# Designing a nanobody against a bacterial chromosome partitioning protein

The target is a chromosome partitioning protein from bacteria.

Target sequence: MKIIAIANQKGGVAKTTSTYNLAAAKAVASKKNRVLMIDLDPQASLTISCGLEPGTGNMEKYNICALFETDKHKQINPAECCFTVDATGLENLYLLPSDLELAVKEGNLIGTRNSDVRLYTALEQLAPYFDYCFIDCPPQLGTLLRNALTAANEVIVPSKTDYLSYRGLKALMETIEGIRSGDGARSLNPDLEFRGVIATLYKGSSNDHRDVLELLKKNYNVLGVVKDTVEVNRRLIEGLPIVLANKGAEVSGVYKNIADKIQK

Starting nanobody, numbered sequentially along the chain: QLQLVESGGGLVQAGGSMRLSCAASGSIPLQVMGWHRQAPGKQRELVAAIRLERINYDDSVKGRFTISRDNTKNTVYLQMNSLKVEDTAVYYCARYRYGVDNYYYWGQGTQVTVSS

Structure prediction before any mutation:
Amino acid sequence: MKIIAIANQKGGVAKTTSTYNLAAAKAVASKKNRVLMIDLDPQASLTISCGLEPGTGNMEKYNICALFETDKHKQINPAECCFTVDATGLENLYLLPSDLELAVKEGNLIGTRNSDVRLYTALEQLAPYFDYCFIDCPPQLGTLLRNALTAANEVIVPSKTDYLSYRGLKALMETIEGIRSGDGARSLNPDLEFRGVIATLYKGSSNDHRDVLELLKKNYNVLGVVKDTVEVNRRLIEGLPIVLANKGAEVSGVYKNIADKIQK
Amino acid sequence: QLQLVESGGGLVQAGGSMRLSCAASGSIPLQVMGWHRQAPGKQRELVAAIRLERINYDDSVKGRFTISRDNTKNTVYLQMNSLKVEDTAVYYCARYRYGVDNYYYWGQGTQVTVSS
């Protein structure tokens, strides 16, 4: 299973939009692509973007919190927590939904054994069912993000095309390197690769945005440029990714091109 | 489009056995699959459902009916033993999908008739 962490410390960078559109593009490319999305953010933005209300129906019990349960008598098979994204009509696109209690579960992991490998362990059990996994990471540099980066093969970083967002990449790169190197201890994921940046909310009319895009291209691998459009925001509200809601949009082409280059 | 193709229905005498089959066009074993039935003048009711290792039966069929699946053939089976006249119904293969509407996709149904 190919596991991609979608991460940034800044909010409003189209992280959830990028996660949903990359996963949907991969699922649309072939019915043989079995695709899982994981909502690892306590705010549940990806779950809500899929048209689902956290803590309702089967998701009350079967959600991401189950993967972080430390009581062996309460542990649930992670496969029970994977659901089709019915708004898309795709048979090969699944969500492991978030819940607002995830912040409490993260707090309960402090000082516990193996706190950084919980998601890795769960994804080993899910590997027979999926070919690709996209993790919508939380913005905080904490146990949840360390779980995602410990489990992932690669990291994709959606970043707003402004100077403050560009400056913020340094802290995330240090966190990725800390996972890869082990910070003076044995590394939990020495093979973790930074795939690249998606330059988001780009305004071609802005001199500042053009300058920042050139800095991104100079210092990082830029996977694509996503313009600031109203169409993308409307489609997330309707529970659909833009790659399904408007197949001909420029933004859809950008995500499809990135997804096509992600291979097992 | 997902397709559900049912087979194995027909006429059987009370106390007899019958096996229904439902071939699904998808190969994903995480799907909730099941059987429903609708007797004349009655509402459609759940008979059995299966996901992973979890199985649910209606109380009226426990011990007599067995749901199973073959993930290599994408097929769900309903083995019906010790059939009663009350089991006479149209049997529908169903796929439960979690979502906003939380509804099933249905096959066309197959008639099971149990004669005394």

None of these binders has been made or assayed; all structures and outcomes are computed predictions.

## 1. L52K and V100H

Binder L52, in CDR2, rests against target A79, E80 and Y129, while V100, in CDR3, has no lasting contact. Together the edits are predicted to be harmful, and the starting design remains the current lead.

The candidate cannot be placed reliably on the target. Lysine may suit the partly nonpolar site poorly, but the two edits' effects cannot be separated.

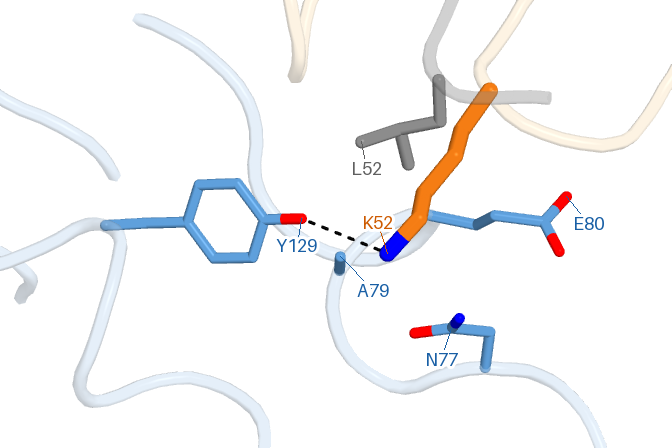
Binder edit L52K, with the old side chain gray, the new one orange, and target N77, A79, E80 and Y129 blue. The close-ups each come from a single predicted structure, whose polar contacts are dashed; the text goes by what most predictions agree on, which may be fewer bonds.

## 2. Y98N

In CDR3, binder Y98 lies against target N58, M59 and F83 and hydrogen-bonds to the backbone of T56. Asparagine is predicted to stabilize the complex, and this candidate becomes the current lead.

N98 keeps the contact with target F83 and gains a hydrogen bond to T84. A well-placed amide seems to be worth more here than the ring's broader reach.

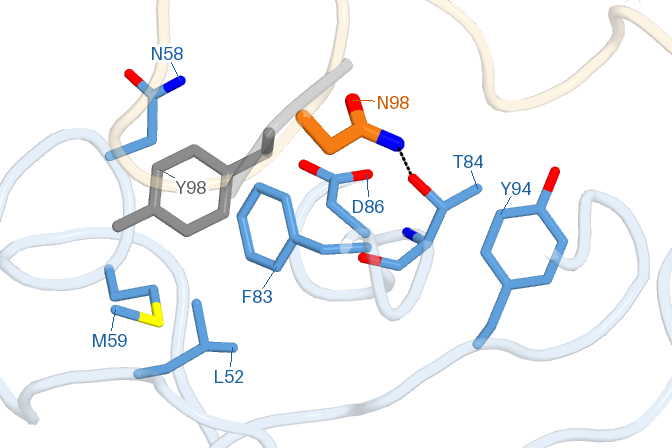
Binder edit Y98N with target L52, N58, M59, F83, T84, D86 and Y94.

## 3. G26K

Binder G26, in CDR1, has no consistent target partner. The edit is predicted to destabilize the complex and is dropped.

No dependable binding arrangement emerges, so contacts cannot explain the loss.

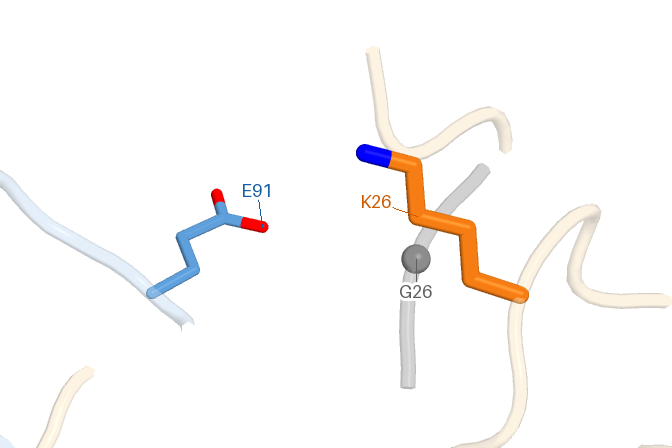
Binder edit G26K with target E91.

## 4. R51S

From CDR2, binder R51 leans on target E80 and hydrogen-bonds to the backbone of E80 and C82. Serine is predicted to be very harmful, so the current lead stands.

The candidate's placement is uncertain. Serine is probably too short to reach the target backbone.

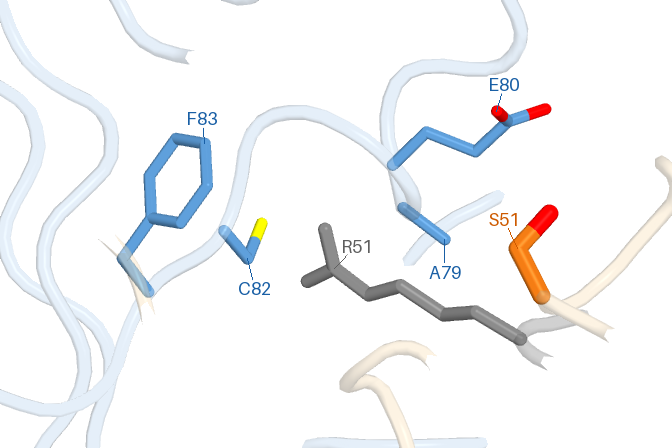
Binder edit R51S with target A79, E80, C82 and F83.

## 5. R51K and Y96P

Binder R51 bonds to the backbone of target E80 and C82, whereas Y96, in CDR3, makes no persistent contact. The pair is predicted to stabilize the complex greatly, and both edits are carried forward.

K51 preserves arginine's contacts, and P96 only grazes target D86. Nearby, binder R95 gains a salt bridge to D86, and binder N98 adds hydrogen bonds to D86 and the target's T84 backbone. Binder Q31 loses its bond to target Y94. Proline restricts backbone rotation and may hold CDR3 in a useful shape, but neither edit can be credited alone.

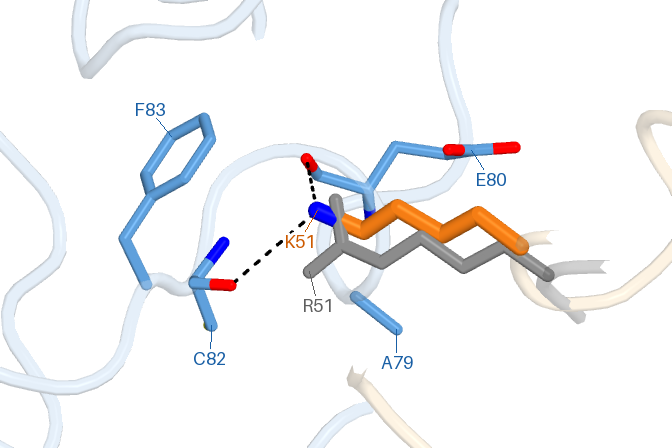
Binder edit R51K with target A79, E80, C82 and F83.

## 6. Y105R

Binder Y105, in CDR3, just brushes target D86. Arginine is predicted to be very harmful and is not kept.

R105 finds no steady partner, despite the nearby acid. So small a contact change does not explain the loss; perhaps tyrosine supports the loop itself.

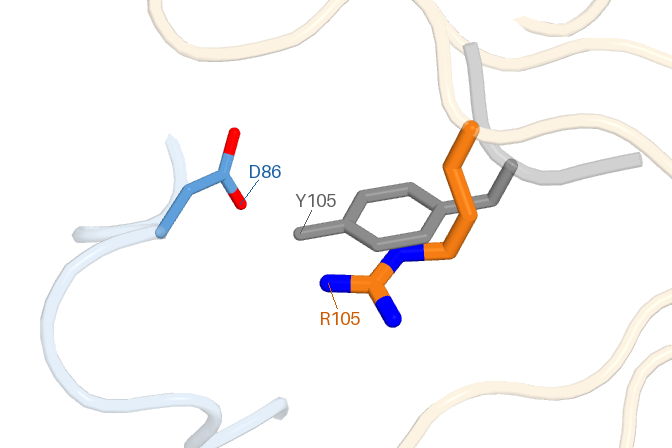
Binder edit Y105R with target D86.

## 7. N98F

Binder N98 now sits against target F83 and hydrogen-bonds with T84 and D86. Phenylalanine is predicted to destabilize the complex severely, so N98 stays.

No trustworthy pose results. A likely cause is that the ring cannot replace the amide's hydrogen bonds.

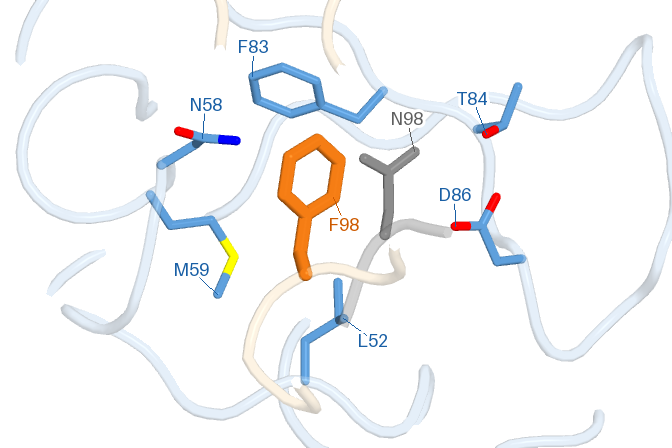
Binder edit N98F with target L52, N58, M59, F83, T84 and D86.

## 8. P96D

Binder P96 has only a glancing contact with target D86. This edit is predicted to be harmful, and the current lead keeps proline.

D96 has no stable contact, but the interface shifts. Binder N98 and G99 use their backbones to bond with target N58, and binder Q31 regains target Y94. Meanwhile, binder K51 loses its packing against target E80, and binder R54 parts from target Y62. Position 96 may therefore act indirectly, through loop shape.

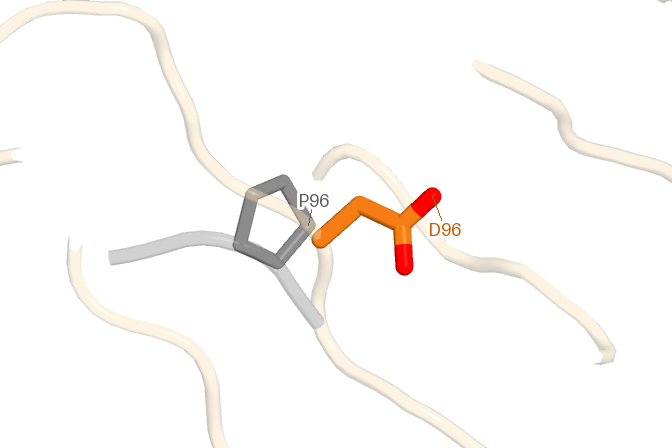
Binder edit P96D, with the old binder laid onto the new pose and no target residue close enough to draw.

## 9. P29M

In CDR1, binder P29 makes marginal contact with target Y129. Methionine is predicted to be helpful and joins the current lead.

M29 settles against Y129, probably because its longer, flexible side chain can cover more of the ring.

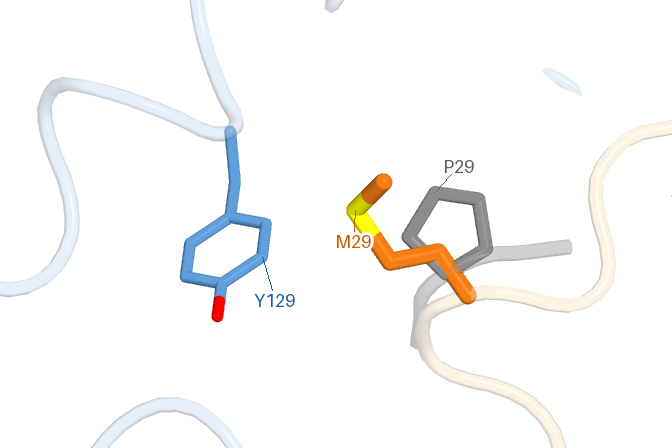
Binder edit P29M with target Y129.

## 10. R97S and N98R

Binder R97 lies along target D86, while binder N98 engages target F83, T84 and D86. The combination is predicted to be very harmful, and neither edit is retained.

The binding arrangement is unresolved. Both edits could disturb the hold on D86, and their shares are unknown.

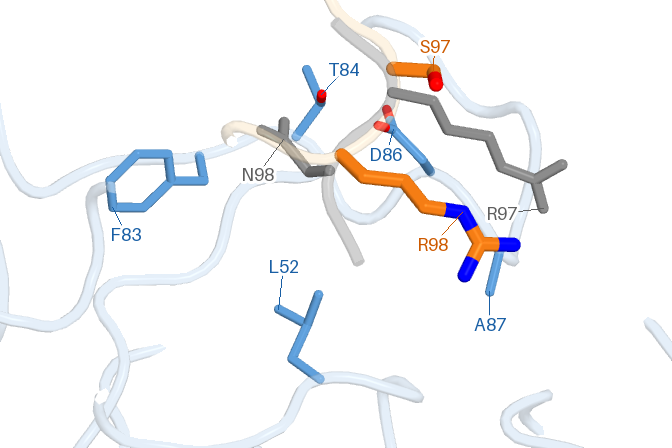
Binder edits N98R and R97S with target L52, F83, T84, D86 and A87.

## 11. Q31M and N98K

Binder Q31 and N98 both hydrogen-bond to target T84, and N98 also contacts target F83 and D86. Replacing both is predicted to destabilize the complex greatly, leaving the current lead unchanged.

The new contacts cannot be read reliably. Losing both amides around T84 is a plausible cause, though this candidate isolates neither.

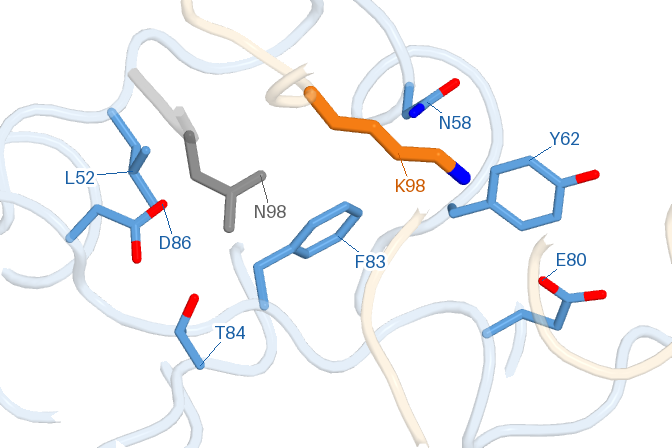
Binder edit N98K, laid onto the earlier design's pose, with target L52, N58, Y62, E80, F83, T84 and D86.

## 12. L30W

Binder L30, in CDR1, nestles among target Y94, Y129 and F130. Tryptophan is predicted to be very harmful, so leucine remains.

W30 keeps those neighbors and adds target A79, so no lost contact explains the result. The large ring may crowd a site that leucine already fills.

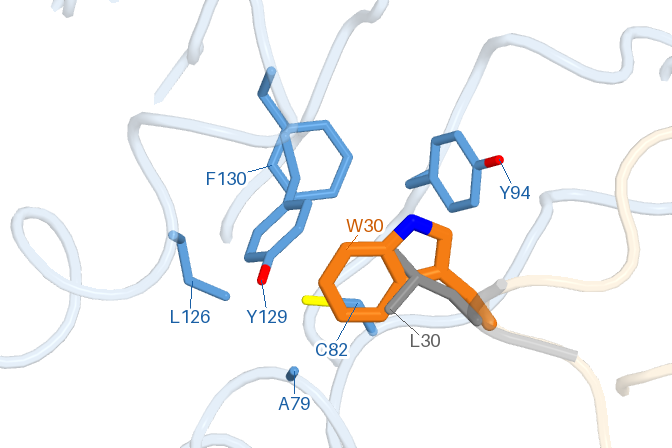
Binder edit L30W with target A79, C82, Y94, L126, Y129 and F130.

## 13. N98K

Binder N98, with its contacts to target F83, T84 and D86, now changes to lysine alone. The edit is predicted to destabilize the complex severely and is discarded.

Again the pose is uncertain, but the damage evidently does not require Q31M. A positive charge near target D86 seems no substitute for a short amide that both donates and accepts hydrogen bonds.

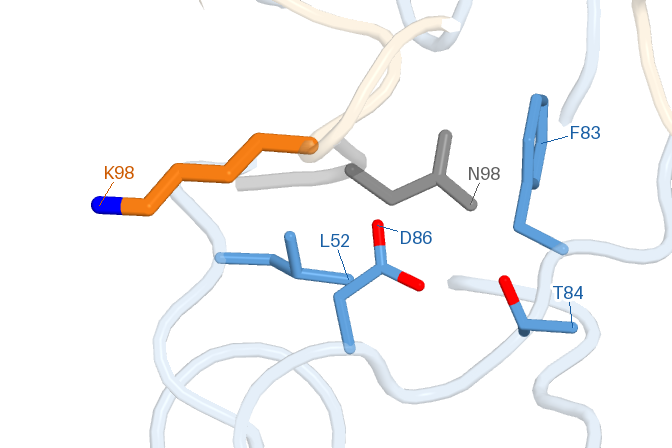
Binder edit N98K with target L52, F83, T84 and D86.

## 14. G26K

In the current lead, binder G26 lightly contacts target E91. Here lysine is predicted to be helpful, and it is carried forward.

K26 lies against E91 and hydrogen-bonds to the backbone of target G89. The backbone of binder S27 also bonds to E91, and binder M29 gains packing against target R34 and Y94. The same edit is unfavorable in candidate 3, which lacks R51K, Y96P and P29M. Those edits may position CDR1 so that lysine can find its partners.

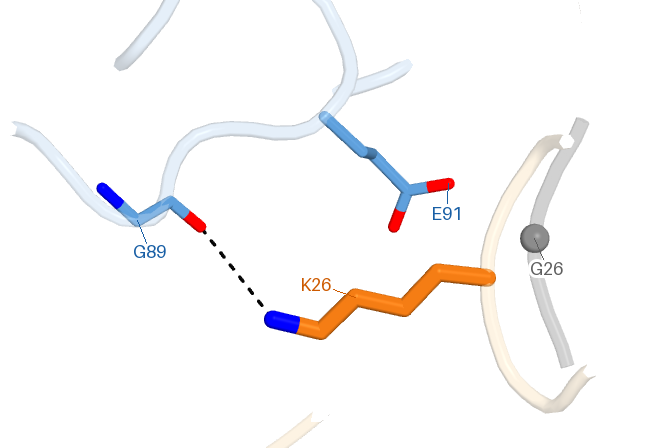
Binder edit G26K with target G89 and E91.

## 15. N98F

With M29 and K26 in place, binder N98 still contacts target F83 and bonds with T84 and D86. Phenylalanine is again predicted to be very harmful and is rejected.

F98 meets target L52, M59 and F83 and keeps its backbone bond to D86, but the side-chain hydrogen bonds disappear. Extra nonpolar contact apparently cannot compensate.

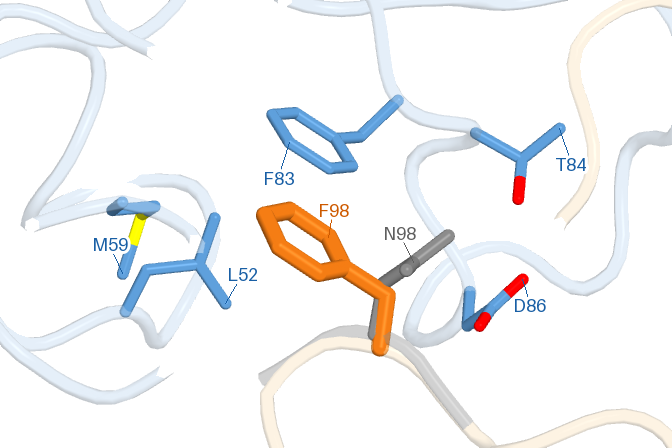
Binder edit N98F with target L52, M59, F83, T84 and D86.

## 16. L52W

Binder L52 still rests against target A79, E80 and Y129. Tryptophan is predicted to destabilize the complex greatly, and the current lead stands.

W52 retains these contacts and reaches target N77 as well. The contacts alone do not explain the loss, though the added bulk may strain the fit.

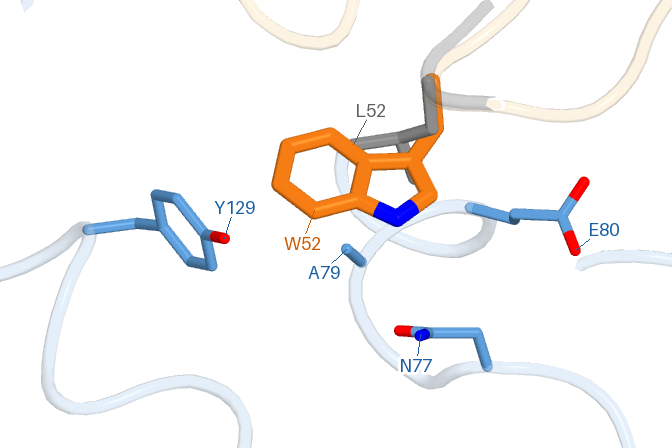
Binder edit L52W with target N77, A79, E80 and Y129.

## What this target wants from a binder

The best design overall is candidate 14, carrying G26K, P29M, R51K, Y96P and Y98N. Its interface is modelled with confidence, and its complex is predicted to be far more stable than the starting one.

Final sequence: QLQLVESGGGLVQAGGSMRLSCAASKSIMLQVMGWHRQAPGKQRELVAAIKLERINYDDSVKGRFTISRDNTKNTVYLQMNSLKVEDTAVYYCARPRNGVDNYYYWGQGTQVTVSS

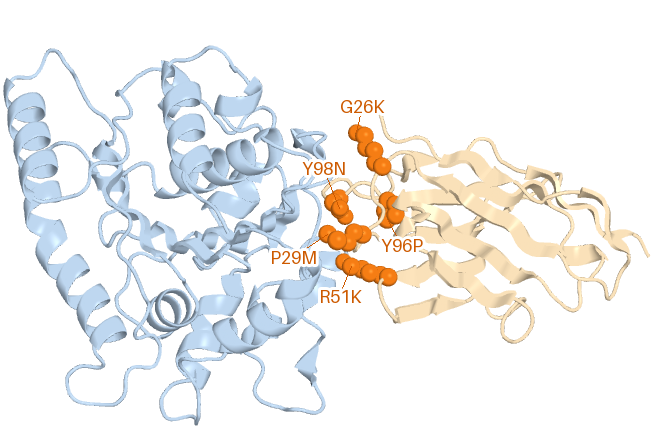
The final complex, with the target pale blue, the binder pale orange, and side chains that differ from the start as orange spheres.

In CDR3, the predictions favor a polar network around target T84 and D86. Its center is the small amide of binder N98, supported by R95, R97 and, from CDR1, Q31. Proline is preferred to aspartate at binder position 96, possibly for loop shape, and tyrosine to arginine at 105.

Around target Y94, Y129 and F130, they favor medium-sized nonpolar side chains: binder M29, L30 and L52. Near target E80, they favor long, positively charged donors, with binder K51 reaching the backbone and R54, which is never varied, forming a salt bridge. Binder K26 extends the interface to target G89 and E91, but is favored only in the later background.

The predictions argue against aromatic or long basic residues at binder position 98, serine at 51, and tryptophan at 30 or 52. Touching more of this target appears to matter less than fitting its surface and preserving its hydrogen bonds.